User: What is the target, and where does the binder sit on it?

Reply: It is a TetR family transcriptional regulator from an unclassified Streptomyces, possibly just one domain. The site is a largely hydrophobic helical surface, bordered by charged residues and loops.

User: Here is the target: MPEVLNSVLGVHYVFPSKELLLRAVHEDVVFERSRILQDAAGFAADLGSGMIEGARTACTKLIEPDPGQPLRQYELTVWALRAAGMAELARWQYERCIELLTAYWEQLAARAEVTLAVPTGVLARLQLAGADGCCWYLATRDLDRTVADRDAHIRHLVRYADPQPAG

And here is the starting 64-residue minibinder: MDLEEVKRRLEKLSKSDNPVQRKLAKQVLKFIDDFNDDDDDNSFTSSLIEYVAYRLLRIIKRSQ

Modelled complex:
């Protein structure tokens, strides 16, 4: 019995690893964004206005109170991509964001009673790429232009999705 | 919220009647100390440690 206790895989079970700690941080970010998008979806008049309103609400509730937040998220991602054994965490963080946006597209399309000609996963990935591009580049140089580009990108994605009445 | 305020709230939660909150708060305080004790602390900036600690505090407060 004492020798079995020496193989105690559970002894260090109470101390989170750096990976688990950082995974929990990202899960809190996803949870916060999901709640904001759910609130915005409840007031959307149509698919296009819902997508734009979701982005505006996220800026108001997340970026304005903490303008450094996106950069600290990118710092975590860059760190994970460069750290030995942490690349899977970086990929997981990205996939969670894609899942959140995929669900949001599906929710808004269902509420608007439309079907989409493009898979929601494709729309989510394109939206995330544009949003990250805006945060990394345009936001550091011109906020008004960045907001205009954000909205234009979203309108283009809605047009590309080609929503049609479900019925 | 700055790091000192986050640590103060974690210390309060480490004495909480909720055993899950106590355990998690103590673990986060230990990780904050570990990050600050590294000679190469530039791998995580002070701002990043503060951000990570703040996010974890929010999770603990959400725990039942």
């Amino acid at each position: 019995m004492p020798e079995v206790l020496n193989s105690v895989l559970g002894v260090h079970y109470v101390f989170p690893s750096k990976e688990l700690l950082l995974r929990a941080v990202h899960e809190d970010v996803v949870f916060e964004r999901s709640r904001i998008l759910q609130d915005a979806a409840g007031f959307a008049a149509d698919l296009g206005s819902g997508m734009i309103e979701g982005a505006r609400t996220a800026c108001t509730k997340l970026i304005e109170p903490d303008p450094g937040q996106p950069l600290r998220q990118y710092e975590l991602t860059v760190w994970a991509l460069r750290a030995a054994g942490m690349a899977e965490l970086a990929r997981w963080q990205y996939e969670r964001c894609i899942e959140l946006l995929t669900a949001y597209w599906e929710q808004l399309a269902a509420r608007a009673e439309v079907t989409l000609a493009v898979p929601t996963g494709v729309l989510a990935r394109l939206q995330l790429a544009g949003a990250d591009g805006c945060c990394w580049y345009l936001a550091t140089r011109d906020l008004d232009r960045t907001v205009a580009d954000r909205d234009a990108h979203i309108r283009h994605l809605v047009r590309y999705a080609d929503p049609q009445p479900a019925g | 919220m700055d790091l000192e305020e986050v640590k103060r709230r974690l210390e309060k939660l480490s004495k909480s009647d909720n055993p899950v909150q106590r355990k998690l708060a103590k673990q986060v305080l230990k990780f904050i100390d570990d990050f600050n004790d590294d000679d190469d602390d530039n791998s995580f900036t002070s701002s990043l440690i503060e951000y990570v600690a703040y996010r974890l505090l929010r999770i603990i407060k959400r725990s039942q």

How do they fit together?

Reply: Binder helix 3 lies across target L21, L22, V25 and L76, with its arginines reaching target D28 and E32. Helix 2 meets target F15 through L21, and the loop between these helices touches target W79. Every structure and binding outcome here comes from computation, and none from measurement.

User: What does F44L do in that binder loop?

Reply: The mutant ranks about level with the start, which remains the current lead. Phenylalanine touches target L22 and W79, while leucine reaches only W79. The aromatic ring seems dispensable.

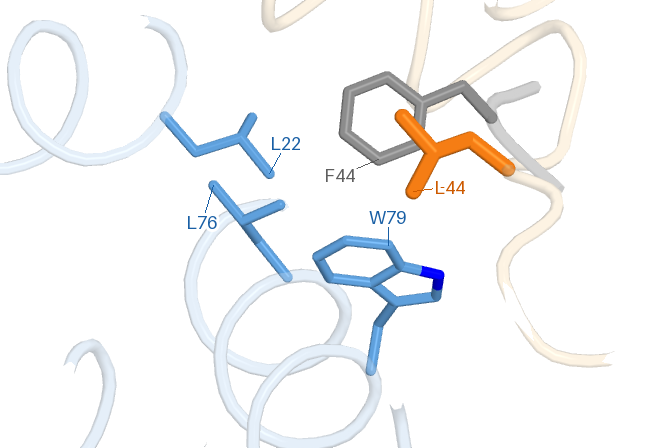
F44L near target L22, L76 and W79, with the old side chain gray, the new one orange and target residues blue. These views use one predicted model apiece and draw its polar contacts as dashes; the description keeps to bonds found in a majority of the models.

User: What about Q27L in helix 2, with L48K and L56Y in helix 3?

Reply: This mutant is predicted to bind more weakly and is dropped. Position 27 trades target F15 for Y13, and position 48 trades target L76 for W79. The tyrosine keeps leucine's contacts with target L21 and V25, adding L5, A24 and a hydrogen bond to the L21 backbone. Meanwhile binder R58 loses its salt bridge to target D28. No single change can be blamed.

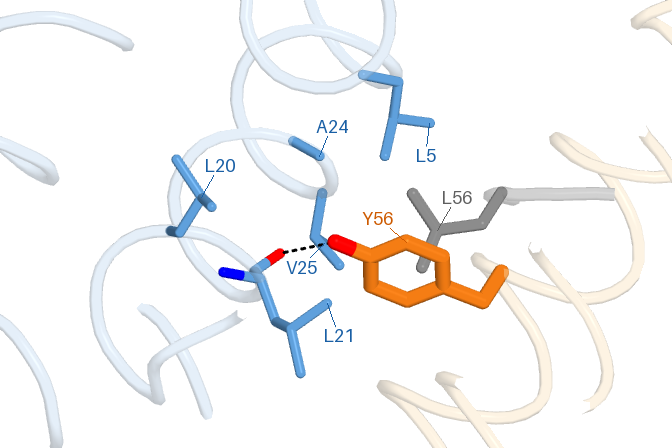
L56Y among target L5, L21, A24 and V25.

User: And T45I, in the loop?

Reply: It ranks worse, so threonine stays. Its hydrogen bond to target E75 gives way to a glancing contact with target W79. Isoleucine has no hydroxyl to offer the carboxylate, which probably explains the loss.

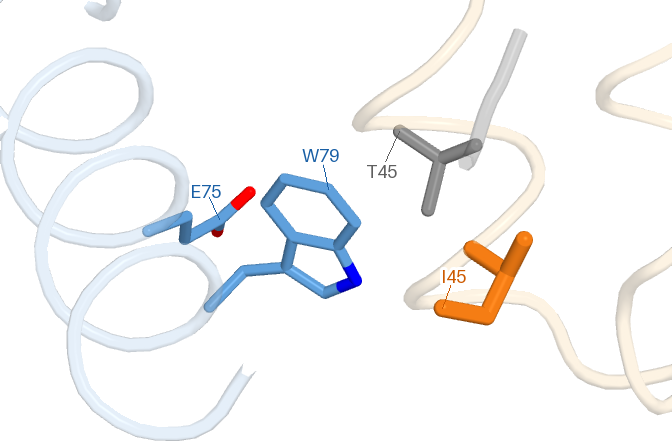
T45I beside target E75 and W79.

User: How does L48P fare?

Reply: By the model, it is less likely to bind, and the start remains the lead. Leucine rests against target E75 and L76, but the proline mutant cannot be placed reliably, so its contacts are unknown. Proline lacks a backbone NH and may distort helix 3.

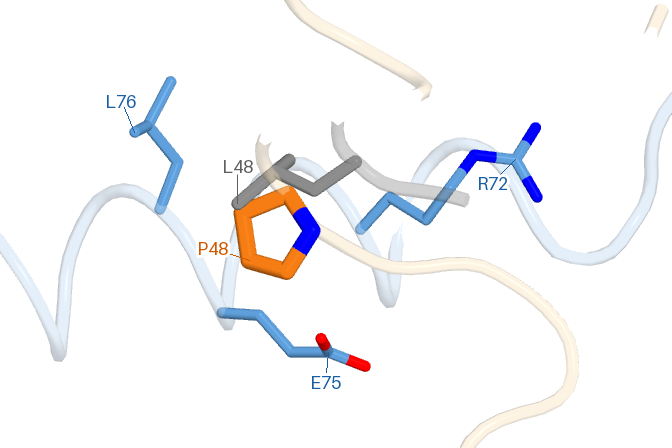
L48P near target R72, E75 and L76.

User: What happens with V20R, in helix 2?

Reply: Predicted binding is tighter, making this the current lead. Valine has no consistent partner, whereas arginine lies against target H12 and Y13 and hydrogen-bonds to the backbone of target V11. Its length appears to bring this target loop within reach.

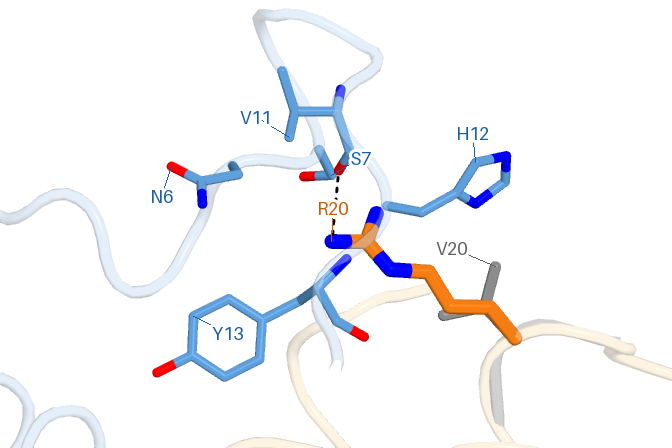
V20R near target V11, H12 and Y13, with the old binder laid onto the new pose.

User: And F35E, farther along that helix?

Reply: The mutant is superior by the score and takes over as the current lead. Both side chains touch target K18, but glutamate also forms a salt bridge with it, the likely source of the gain. Binder F31 now meets that lysine too, although binder R20 loses its bond to target V11.

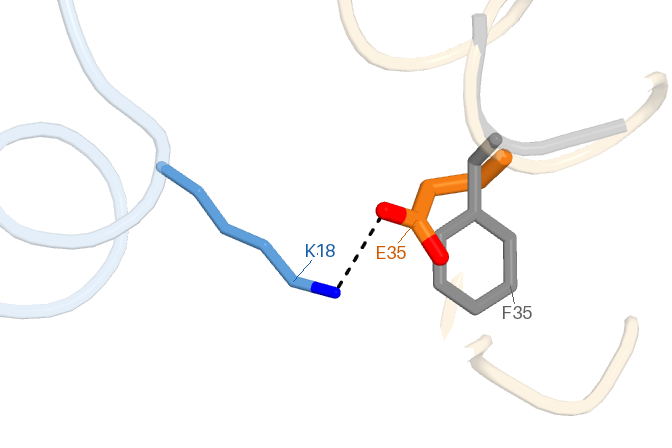
F35E beside target K18.

User: What if E35Y comes with L48D and R55H?

Reply: That ranks far worse, and none of it is kept. Tyrosine loses hold of target K18. Aspartate gives up contact with target L76 and W79 and puts a negative charge near target E75. Histidine, in helix 3, hydrogen-bonds to target D28 but loses arginine's salt bridges to D28 and E32. Each change plausibly hurts the charge match, though their shares are unknown.

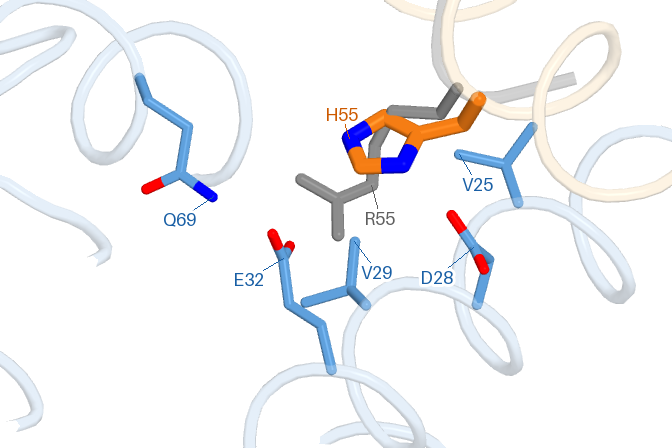
R55H near target V25, D28, V29 and E32.

User: How about R55M alone?

Reply: It is predicted to bind more weakly, so arginine stays. Methionine still touches target V25 but loses V29 and the salt bridges to target D28 and E32. The position seems to need a positive tip as well as a long hydrocarbon stem.

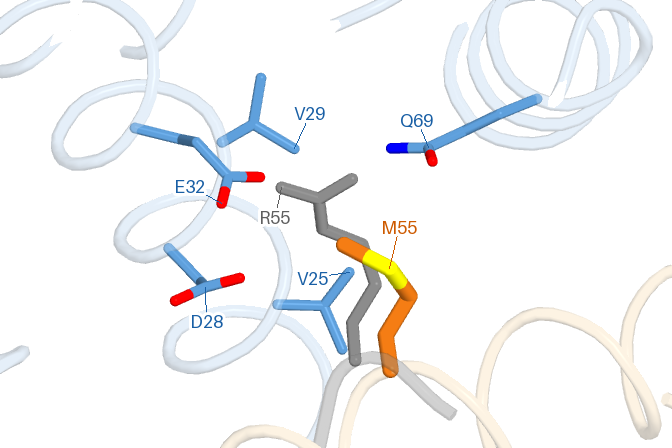
R55M near target V25, D28, V29 and E32.

User: What does N42E do in the loop?

Reply: The ranking hardly moves, and the lead stands. Either residue uses its backbone to hydrogen-bond with target K18 and W79, which may explain the tolerance. Glutamate adds a bond to the backbone of target A84, with no clear benefit.

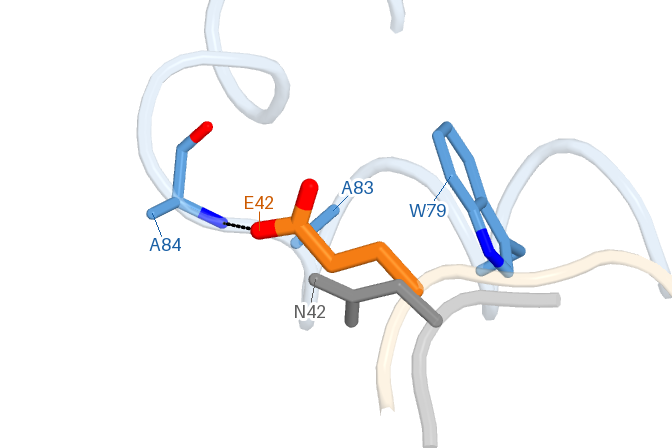
N42E near target W79, A83 and A84.

User: And K23R, in helix 2?

Reply: It is about equal by the score and is not adopted. Lysine rests on target V14, while arginine only grazes it. The charge is preserved, and that contact seems to matter little.

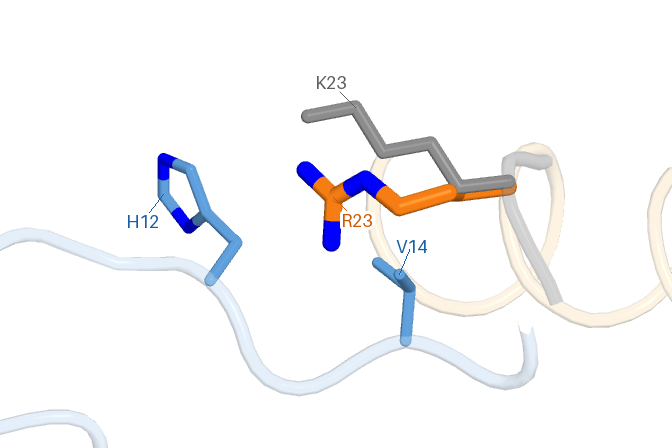
K23R near target H12 and V14.

User: What about Q27I?

Reply: The model rates it less likely to bind, so glutamine remains. Glutamine lies against target V14 and F15 and hydrogen-bonds to the F15 backbone. Isoleucine cannot make that bond and touches target P16 instead. Binder R20 and R23's counterpart in this lead, K23, pick up target L9, apparently without making up the loss.

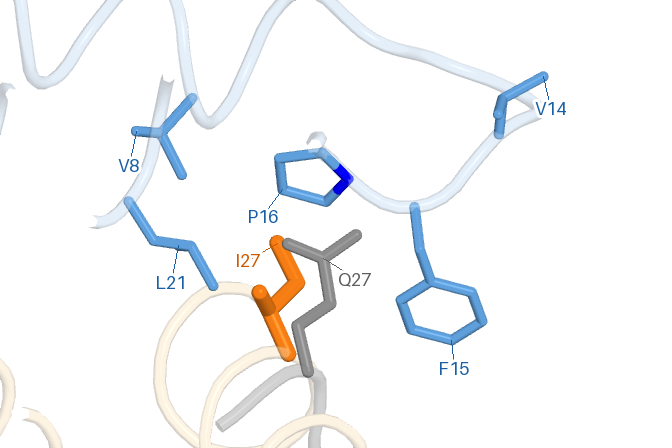
Q27I near target V14, F15 and P16.

User: What happens with Y51G, in helix 3?

Reply: Predicted binding is roughly unchanged, and the lead keeps its tyrosine. The ring covers target R72 and Q73, with a hydrogen bond to Q73, while glycine only brushes R72. Binder E50 also loses its salt bridge to target R72. The contacts don't explain why so much can go at so little cost.

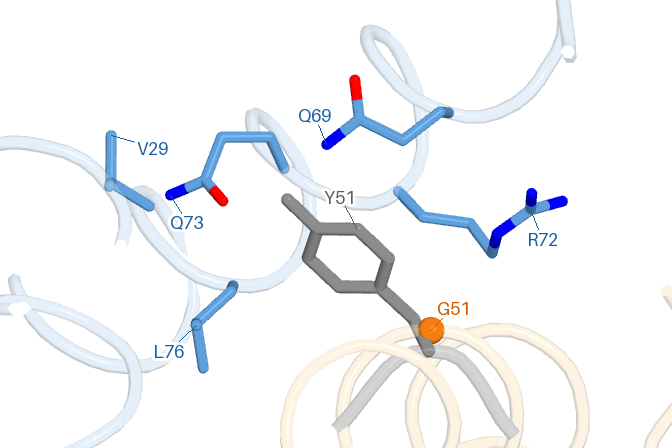
Y51G near target Q69, R72, Q73 and L76.

User: And L56F?

Reply: This mutant is far inferior by the score and is set aside. Phenylalanine keeps leucine's contacts with target L21 and V25 and adds A24, but binder Q27 loses its bond to target F15, and binder F31 leaves target K18. The ring may be too bulky, shifting helix 2. That would also fit the earlier mutant containing L56Y.

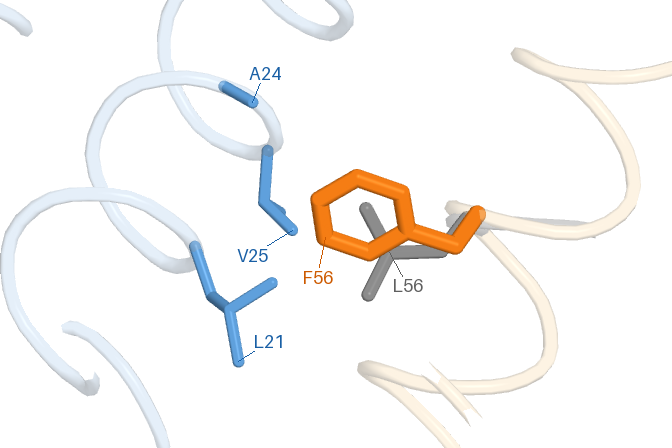
L56F among target L21, A24 and V25, with the old binder laid onto the new pose.

User: What about K23R and L24N in helix 2, together with F44L?

Reply: The mutant ranks better and becomes the current lead, with all three carried forward. Asparagine keeps leucine's contact with target F15, adds Y13 and hydrogen-bonds to the Y13 backbone. R23 only skims target Y13 and V14, while L44 keeps target W79 but lets go of K18 and L22. Binder S43 gains a backbone bond to target W79, and binder I60 meets target F15. Since K23R and F44L are each neutral alone, L24N is a plausible cause, but it is never tested by itself.

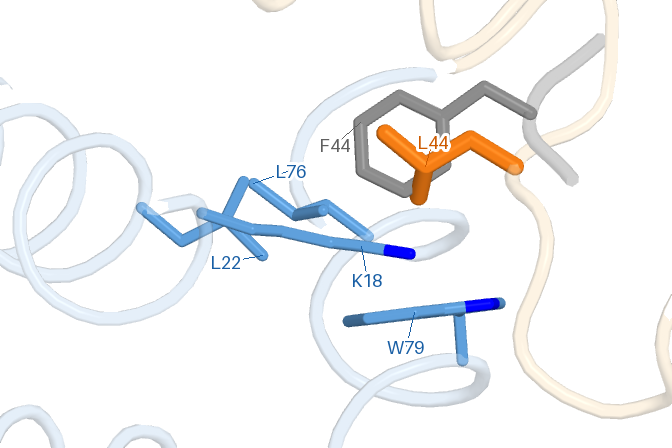
F44L near target K18, L22, L76 and W79.

User: How do R20G, N24I and F31I fare, all in helix 2?

Reply: Together they are predicted to bind much more weakly, leaving the lead in place. Glycine loses target H12. I24 still touches target Y13 and F15 but lacks the backbone hydrogen bond, and I31 meets target L21 as phenylalanine does. A looser grip on the target loop is a reasonable explanation, though glycine could also destabilize the helix.

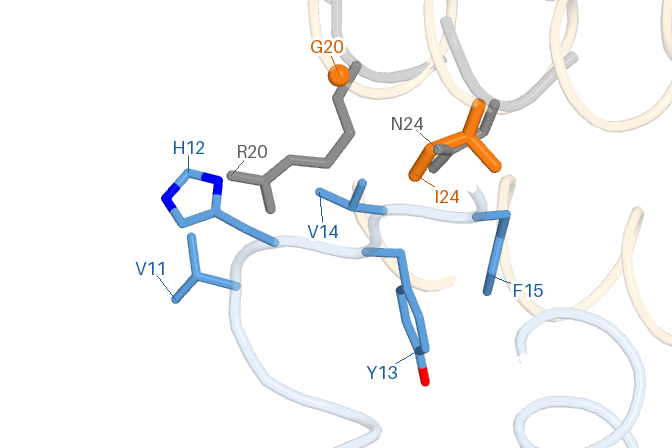
N24I and R20G beside the target loop from V11 to F15.

User: And R20E with L48V and Y54E?

Reply: This ranks worse and is not kept. E20 still touches target H12 and even hydrogen-bonds to it. Valine retains target E75 and L76 but falls short of W79, and position 54, in helix 3, has no lasting partner either way. The contacts single out no cause, though added negative charge might suit this partly acidic site poorly.

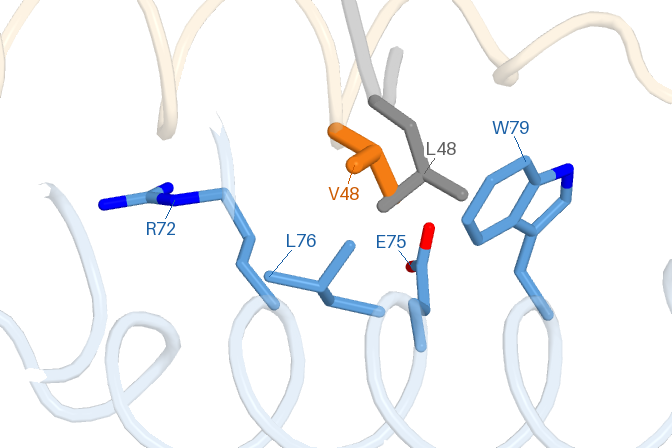
L48V near target R72, E75, L76 and W79.

User: What if L48V comes with N42E and R58G?

Reply: The model finds it about as likely to bind, so the lead is unchanged. Valine again misses target W79. Position 42 loses its contacts with target K18, W79, A83 and A84, and glycine in helix 3 removes a salt bridge to target E32. These contacts appear expendable here, which suggests L48V alone does not explain the previous result.

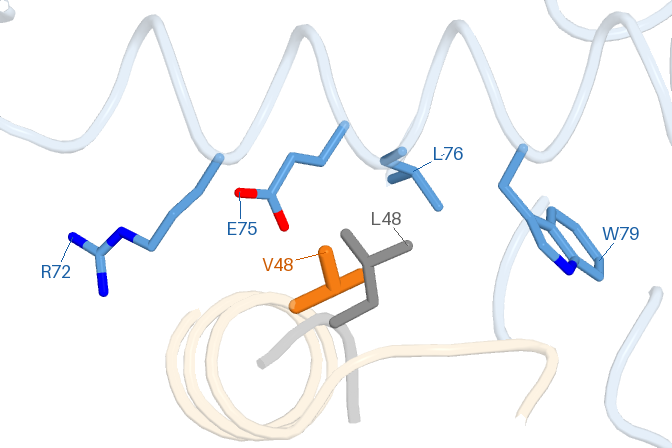
L48V beside target R72, E75, L76 and W79.

User: What about S43V in the loop, with S47Y and R58H in helix 3?

Reply: It is inferior by the score and is dropped. Valine loses serine's backbone bond to target W79 and only grazes K18 and W79. Tyrosine leans on target E75, which serine scarcely reaches, and histidine loses the salt bridge to target E32. The previous mutant tolerates losing that bridge, so positions 43 and 47 are suspects, though neither is isolated.

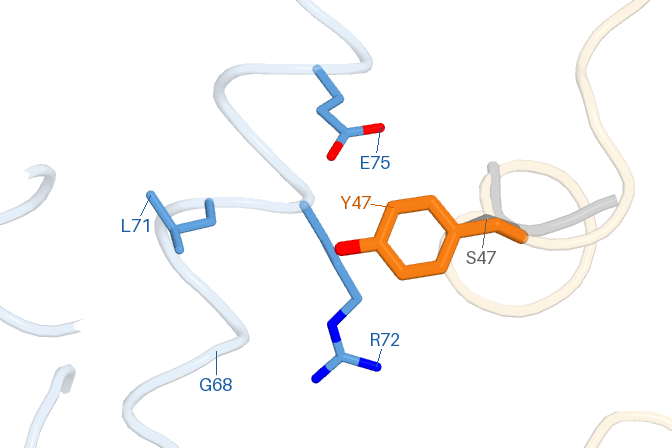
S47Y near target L71, R72 and E75.

User: Which design is best overall?

Reply: The one carrying V20R, K23R, L24N, F35E and F44L. It ranks far better than the start, and its interface is predicted with confidence.

Its sequence is: MDLEEVKRRLEKLSKSDNPRQRRNAKQVLKFIDDENDDDDDNSLTSSLIEYVAYRLLRIIKRSQ

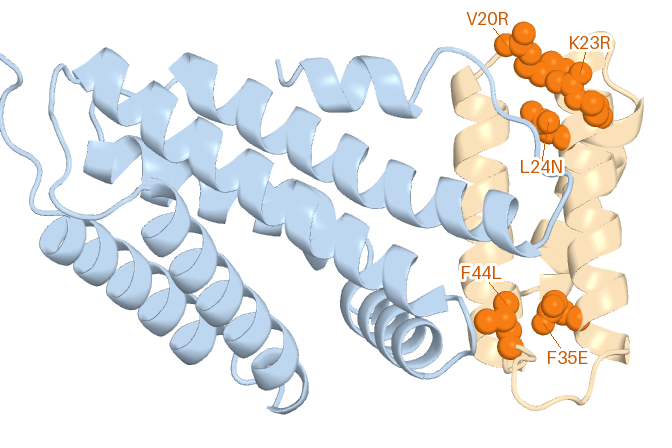
The final complex, with the target pale blue, the binder pale orange and side chains that differ from the start as orange spheres.

User: So what does this target want from a binder?

Reply: The predictions favor a hydrophobic center with well-matched polar edges. In the center, binder L56 fits against target L21 and V25, and L48 meets target L76 and W79. At the edges, they favor glutamate at binder position 35 for target K18, and arginine at 55 for target D28 and E32. Along the target loop from H12 to F15, they favor a long arginine at 20, glutamine at 27 and probably asparagine at 24, the latter two bonding to the target's backbone.

They disfavor an aromatic ring at binder position 56, proline and probably acid at 48, loss of charge at 55, and isoleucine in place of Q27 or T45. Binder positions 23, 42, 44, 51 and perhaps 58 look more forgiving, so a visible contact is not always an important one.